Engineer: The target is a TIGR02301 family protein from Microvirga: MRSTRHGPCLMAPHRWAILIGGSKTAGFSTAVILAYLLSCPVGAQIRDPQQAALDDFVAARMLGTKCPSWQIDLAEARTRFAQLNLQPTDWQDGGRHASFFDERLSYYGSLLSRMSETRACAAAEEAFGPVGRVRRGWMKRQ

The starting nanobody, numbered sequentially along its chain, is: QVQLQESGGGLVQAGGSLRLSCAASGSIAGADFVGWYRQAPGKQREFVAISVMGVTKYAGSVKGRFTISRDNAKNTVYLQMNSLEPEDTAVYYCNVDIGKNAYWGQGTQVTVSA

Computed backbone of the complex, before any changes:
Amino acid sequence: MRSTRHGPCLMAPHRWAILIGGSKTAGFSTAVILAYLLSCPVGAQIRDPQQAALDDFVAARMLGTKCPSWQIDLAEARTRFAQLNLQPTDWQDGGRHASFFDERLSYYGSLLSRMSETRACAAAEEAFGPVGRVRRGWMKRQ
Amino acid sequence: QVQLQESGGGLVQAGGSLRLSCAASGSIAGADFVGWYRQAPGKQREFVAISVMGVTKYAGSVKGRFTISRDNAKNTVYLQMNSLEPEDTAVYYCNVDIGKNAYWGQGTQVTVSA
């Protein structure tokens, strides 16, 4: 069985570890981040830049539903999508990224259902805040 | 400053339909994101439907049953909910992003009895 670009490791622990890893907080540690990465080592990183941006967009938006003090700044995401020539037709139903986008929505919805608000807010700030490690400035404090 | 008010919730039997409305106190014509979320008792707020950047998406559990729409002239966002199930019971919140600010309504209760 060949491994696809979005096969069994679509849970992208690399980005997920960053999202939950508020590494500077007392409740999280580098060991937790490393252990999470090891649970999906092969194919964990999303290599397609358009898919990586969509994944980050879904993650940021879903974090905002869990953490009311942080909300996605759509202008930042729109700018990045434009830079990547990522158009709405690419991820709406029937688009080449539609199944990927839908799977990531489902994945983050399930994962965040098990996450505390405190962890979600730490992840939002750490990954997407003003000095965020994944997409700097993609989320703003409300 | 935009204020959002949801309405249209209530008690409905399984298989029934409801249409939720979210009236904005100001223009939503420039809104890049409109969405509906829900929160069941003891659970976290979850995504239901979004319309963003020209794309409309639904949570898998409501796809085919729910439809988001909006009427910019009335500054109102809608959620048509068909074939309701008891698992759809929740407080439903609308969300509209304009500029760099997210606005949320106070919520409307939807209760689906078996």

Analyst: All structures and binding outcomes here are computed by a structure prediction model, and none is measured.

Engineer: Does the D97Y variant hold onto the target as well as the starting design?

Analyst: No, it is predicted to hold on far less well. Binder D97, in CDR3, forms a salt bridge with target R61. Tyrosine removes that charge, and the model finds no reliable binding arrangement, suggesting that R61 needs an acidic partner. The starting design remains the incumbent, our best so far.

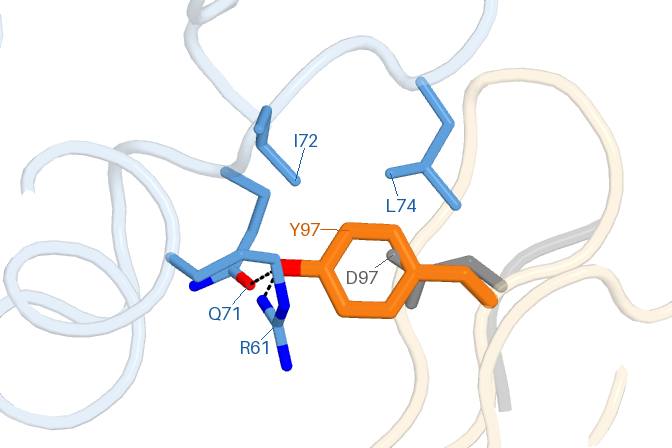
D97Y beside target R61, Q71, I72 and L74, with the old side chain gray, the new one orange and target residues blue. Only one of the repeated predictions is pictured each time, with dashes for its possible hydrogen bonds; the text counts only contacts that most of the models share.

Engineer: Suppose we introduce F33Y, V52I, K57I and A102G. What happens to binding?

Analyst: Predicted binding drops sharply, and the placement becomes uncertain. Binder K57, in CDR2, normally forms salt bridges with target D93 and D102 and a hydrogen bond to the backbone of W91. An isoleucine side chain can do neither. That makes it a suspect, but the binder's F33, V52 and A102 also touch the target, so blame cannot be assigned.

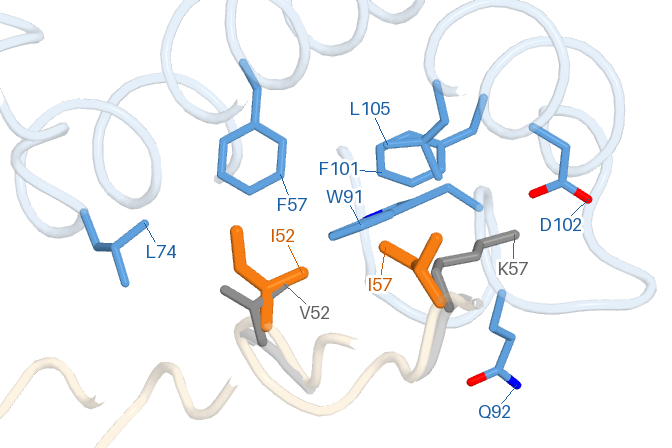
K57I and V52I laid onto the incumbent's pose, near target F57, W91, D102 and L105.

Engineer: Should I prioritize D32V with D97E?

Analyst: No, computed binding falls steeply, with no trustworthy pose. Valine at 32, in CDR1, cannot keep the salt bridge to target R78. Glutamate at 97 preserves the charge facing target R61 but extends it by a carbon. Either the lost charge or the altered reach could be responsible.

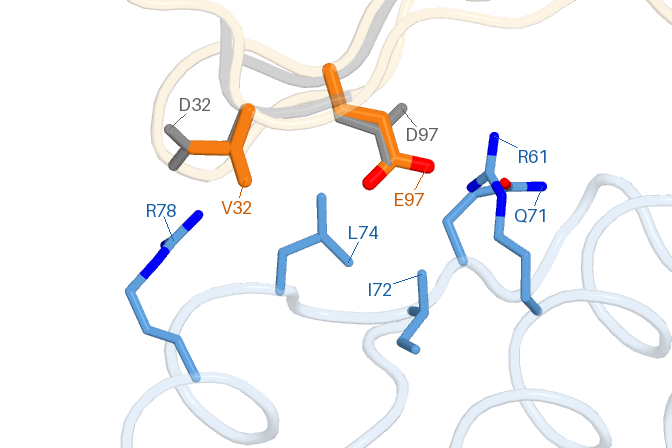
D97E and D32V laid onto the incumbent's pose, near target R61, L74 and R78.

Engineer: Would V52K with N95Y bind less well than the incumbent?

Analyst: Yes, far less well in the prediction, which yields no dependable complex. Binder V52 rests against target F57, L74 and W91, a greasy patch likely to be inhospitable to lysine's charge. Meanwhile, a bulky ring replaces binder N95, which hydrogen-bonds to target R61. Both changes could hurt.

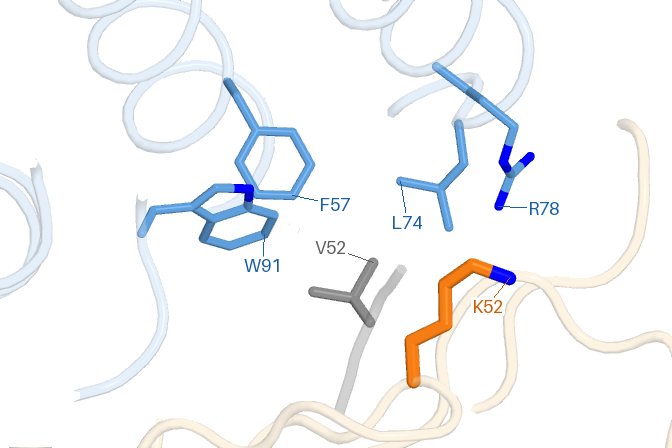
V52K laid onto the incumbent's pose, near target F57, L74, R78 and W91.

Engineer: Is G54V expected to keep, gain or lose binding?

Analyst: It is likely to lose binding. The CDR2 glycine only grazes target Q92. Valine reaches target P88, but binder K57 loses contact with target L105. Perhaps the loop depends on glycine's flexibility, and a branched side chain shifts it.

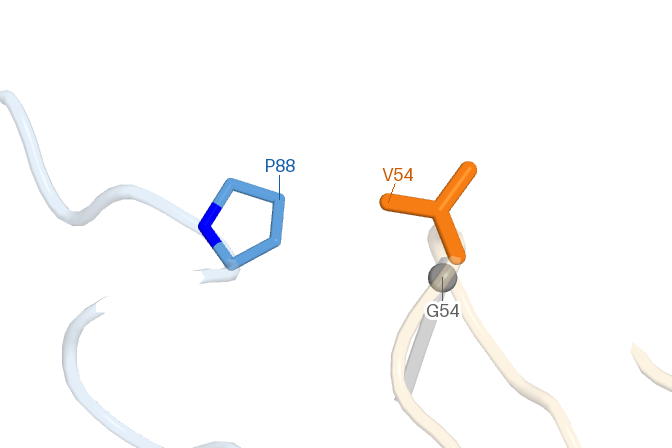
G54V beside target P88.

Engineer: With F33L, V55I, K57L and A102I, does the nanobody hold on as well as before?

Analyst: No, its predicted hold is much weaker, and no convincing pose emerges. All four positions touch the target, and binder K57 again gives up its charge. Both variants lacking that lysine fare badly, which hints at its importance without isolating it.

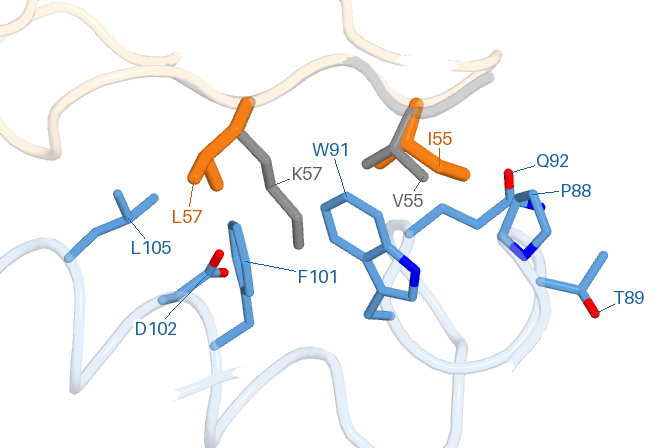
K57L and V55I laid onto the incumbent's pose, near target P88, W91, D102 and L105.

Engineer: What happens to binding if we introduce M53F?

Analyst: Predicted binding increases greatly. The CDR2 methionine lies against target L74, A77, R78, F81 and W91. Phenylalanine keeps all but A77 and adds F57 and P88, so its rigid ring plausibly fits this aromatic pocket better. Elsewhere, binder I50 reaches target L105 and binder K63 pairs with target D93, though binder F47 leaves target M62 and binder V52 leaves target L74. M53F becomes the incumbent.

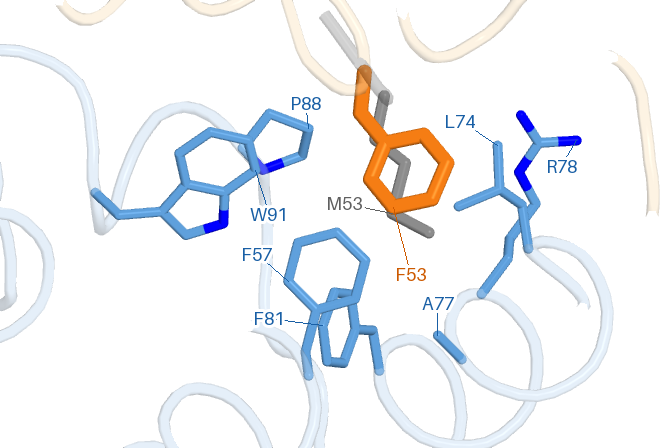
M53F among target F57, L74, A77, R78, F81, P88 and W91.

Engineer: Does D97F with A102D deserve priority?

Analyst: Yes, computed binding rises. Position 97 gives up its salt bridge, and the new ring nestles against target R61, Q71, I72 and L74. The binder's new D102 takes over the bridge to R61 while staying against Q71. Binder D32 and F33 also gain packing, although K100 loses some.

Engineer: How does that square with D97Y?

Analyst: That variant had no replacement acid. My inference is that a ring at 97 pays off when another residue answers R61's charge, though position 53 also differs between the two. Both mutations join the incumbent.

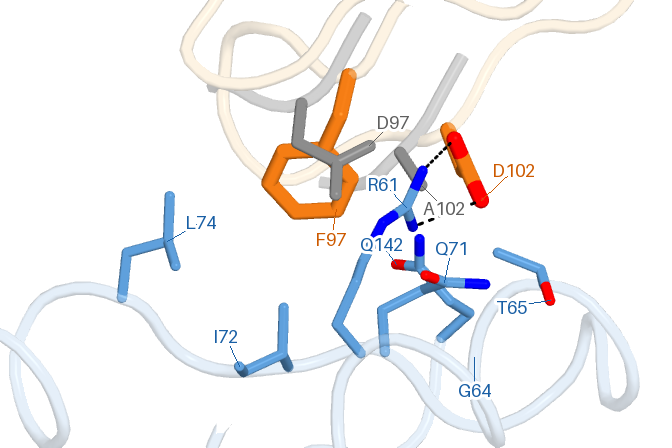
D97F and A102D near target R61, Q71, I72 and L74.

Engineer: Would V52I, F53L, F97Y and N101R together bind less well than the incumbent?

Analyst: No, about as well by prediction. Isoleucine at 52 keeps valine's contacts with target F57 and F101. Leucine at 53 retains target F57, L74 and W91 but loses R78, F81 and P88. Tyrosine at 97 trades packing against target R61 and Q71 for a hydrogen bond to the I72 backbone, so it can be accommodated here, with binder D102 present. Position 101 only brushes target Q142 either way. Gains and losses may cancel, and the incumbent stays.

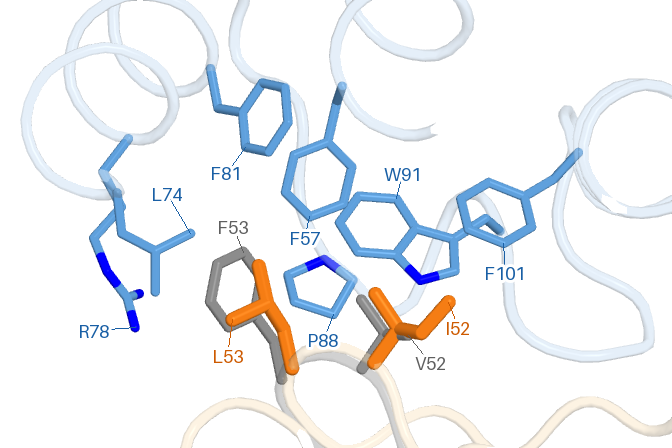
F53L and V52I near target F57, L74, W91 and F101.

Engineer: Should we expect F53L, T56P, K100N and N101R to keep, gain or lose binding?

Analyst: They are likely to gain binding, although the mutated residues' contacts don't explain why. Leucine at 53 keeps only target F57 and W91. Position 56 has no lasting contact, position 100 retains its backbone hydrogen bond to target Q142, and 101 stays peripheral. Elsewhere, binder V52 gains a backbone hydrogen bond to target W91, binder F47 regains target M62, and binder K63 pairs with target D102. Proline might steady CDR2, but no single mutation can take credit. All four carry forward.

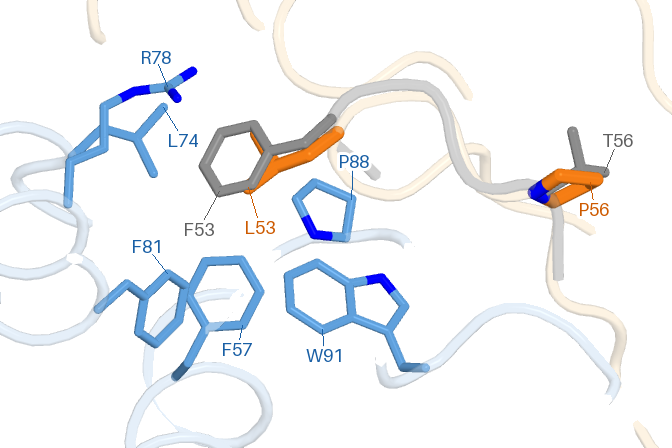
F53L and T56P, with target F57, L74, R78, F81, P88 and W91.

Engineer: Does a variant with D32Q, N95Q, F97P and D102N hold on as well as the incumbent?

Analyst: No, it is modelled to hold on much less well. Neutral amides at 32 and 102 remove the salt bridges to target R78 and R61. Proline at 97 keeps only target L74 from the ring's contacts. Glutamine at 95 still hydrogen-bonds to R61, and the binder's N102 finds new hydrogen bonds, but these apparently cannot replace the lost charge pairing and packing.

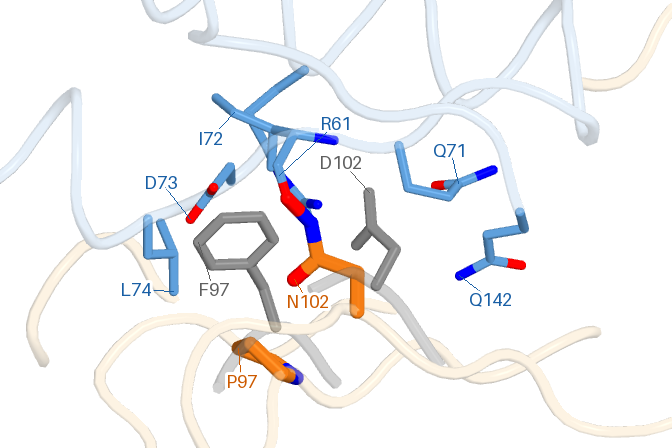
D102N and F97P near target R61, Q71, I72 and L74, with the old binder laid onto the new pose.

Engineer: And if we introduce V55I, what happens?

Analyst: Predicted binding stays put. Both side chains lie against target P88, W91 and Q92, so the extra carbon seems to fit without adding anything useful. The incumbent keeps valine.

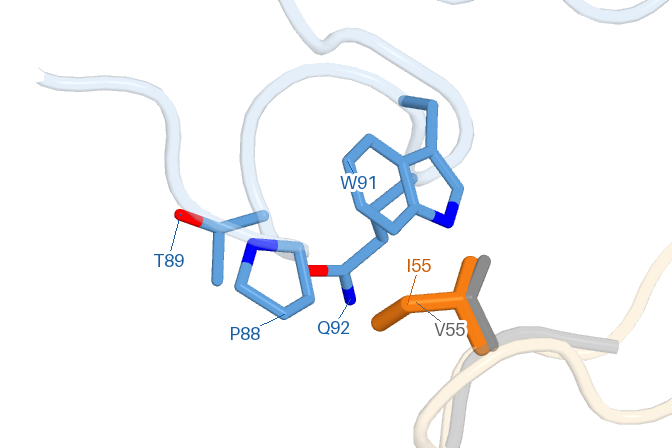
V55I beside target P88, T89, W91 and Q92.

Engineer: Should F33G with V55A be a priority?

Analyst: No, computed binding falls. Glycine at 33 gives up the ring's packing against target F57, R61 and L74, while alanine at 55 loses target P88 and W91, keeping only Q92. Binder V52 also loses its contacts with target W91 and F101. The smaller residues probably leave the interface underfilled, though their separate costs are unknown.

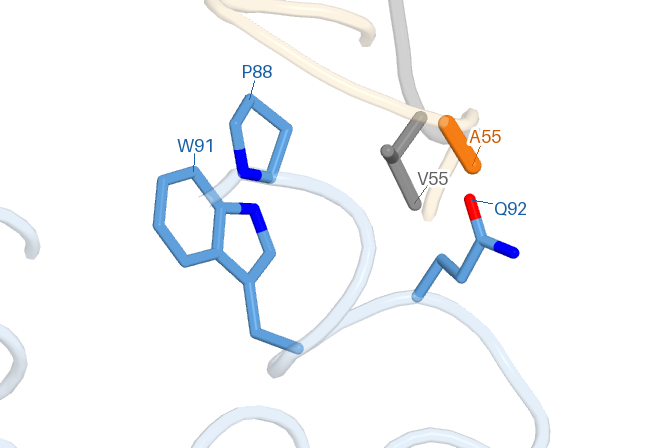
V55A beside target P88, W91 and Q92.

Engineer: Would F97D with D102N bind less well than the incumbent?

Analyst: Yes, less well in the model. The salt bridge to target R61 moves back to position 97, but the ring's packing against target Q71, I72 and L74 disappears, and the binder's N102 makes only glancing contact. Framework Q44 and R45 also lose hydrogen bonds to target K66 and T65. An acid at 102 with a ring at 97 appears better than an acid at 97 alone.

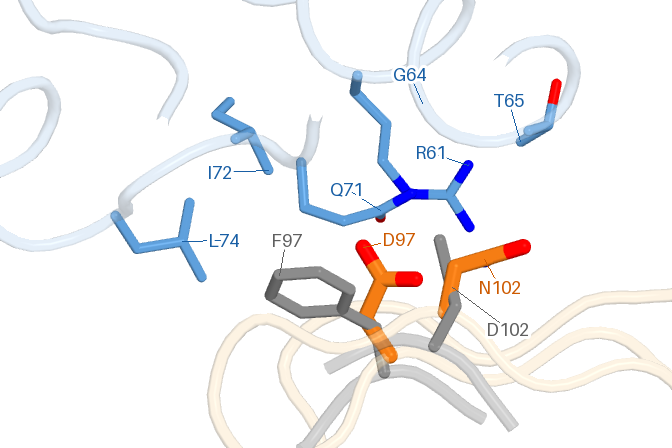
F97D and D102N near target R61, G64, T65, Q71, I72 and L74.

Engineer: Is N95W expected to keep, gain or lose binding?

Analyst: It is expected to lose a great deal. Asparagine hydrogen-bonds to target R61, whereas tryptophan merely leans on it. Binder Y37 gains a hydrogen bond to target T65, but binder R45 loses its own to that residue's backbone. As with the earlier variant containing N95Y, a large ring seems a poor substitute for a compact polar group.

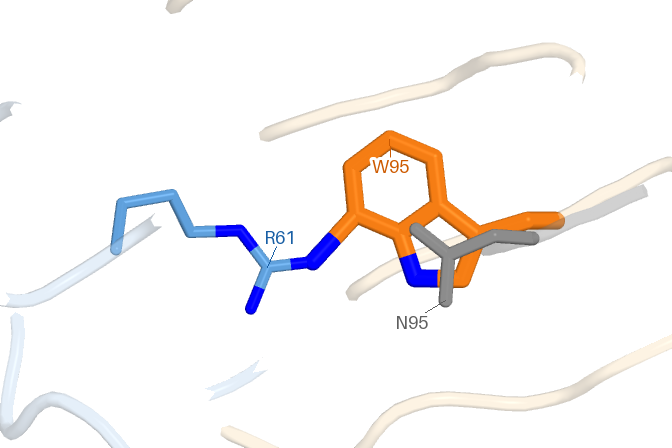
N95W beside target R61.

Engineer: With D32E, F33W, I50R and D102L, does the nanobody hold on as well as before?

Analyst: No, predicted binding is far weaker, and the model cannot place it reliably. Leucine at binder position 102 removes the acid paired with target R61. Arginine at 50 brings charge where isoleucine meets target L105, and both CDR1 residues grow. Any of these might disrupt the fit.

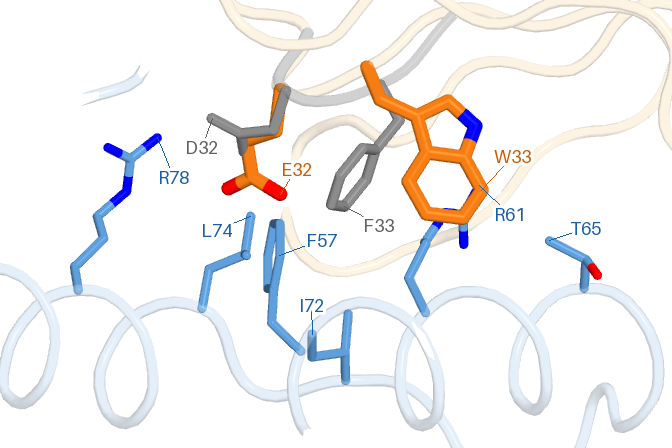
F33W and D32E laid onto the incumbent's pose, near target F57, R61, L74 and R78.

Engineer: Which design comes out best overall?

Analyst: The one carrying M53L, T56P, D97F, K100N, N101R and A102D. It is predicted to bind far better than the start, with a confidently modelled interface: QVQLQESGGGLVQAGGSLRLSCAASGSIAGADFVGWYRQAPGKQREFVAISVLGVPKYAGSVKGRFTISRDNAKNTVYLQMNSLEPEDTAVYYCNVFIGNRDYWGQGTQVTVSA

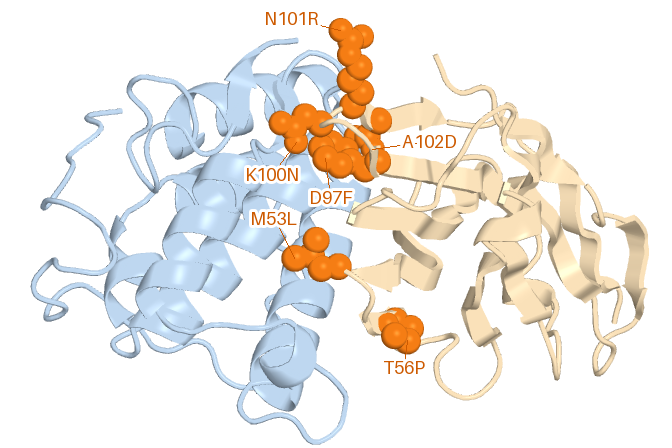
The whole final complex, with the target pale blue, the binder pale orange and side chains differing from the start as orange spheres.

Engineer: What does this target want from a binder?

Analyst: The predictions favor surrounding target R61 with an acid at binder position 102, a small hydrogen-bonding residue at 95, and aromatic rings at 33 and 97 that also cover target L74. They favor hydrophobic residues against the target's F57, P88 and W91 patch: valine or isoleucine at 52 and 55, and phenylalanine or leucine at 53.

The best design also keeps binder D32 against target R78 and binder K57 against target D93 and D102, although neither is changed in isolation. Its framework contributes too, with Y37, Q44, R45 and W104 around target T65 and K66, and F47 on target M62 and L105.

The predictions disfavor leaving R61 without an acidic partner, a bulky ring at 95, and valine in place of G54. With less certainty, since the mutations come in groups, they argue against charges at 50 or 52, removing the charges at 32 or 57, and shrinking 33 and 55 together.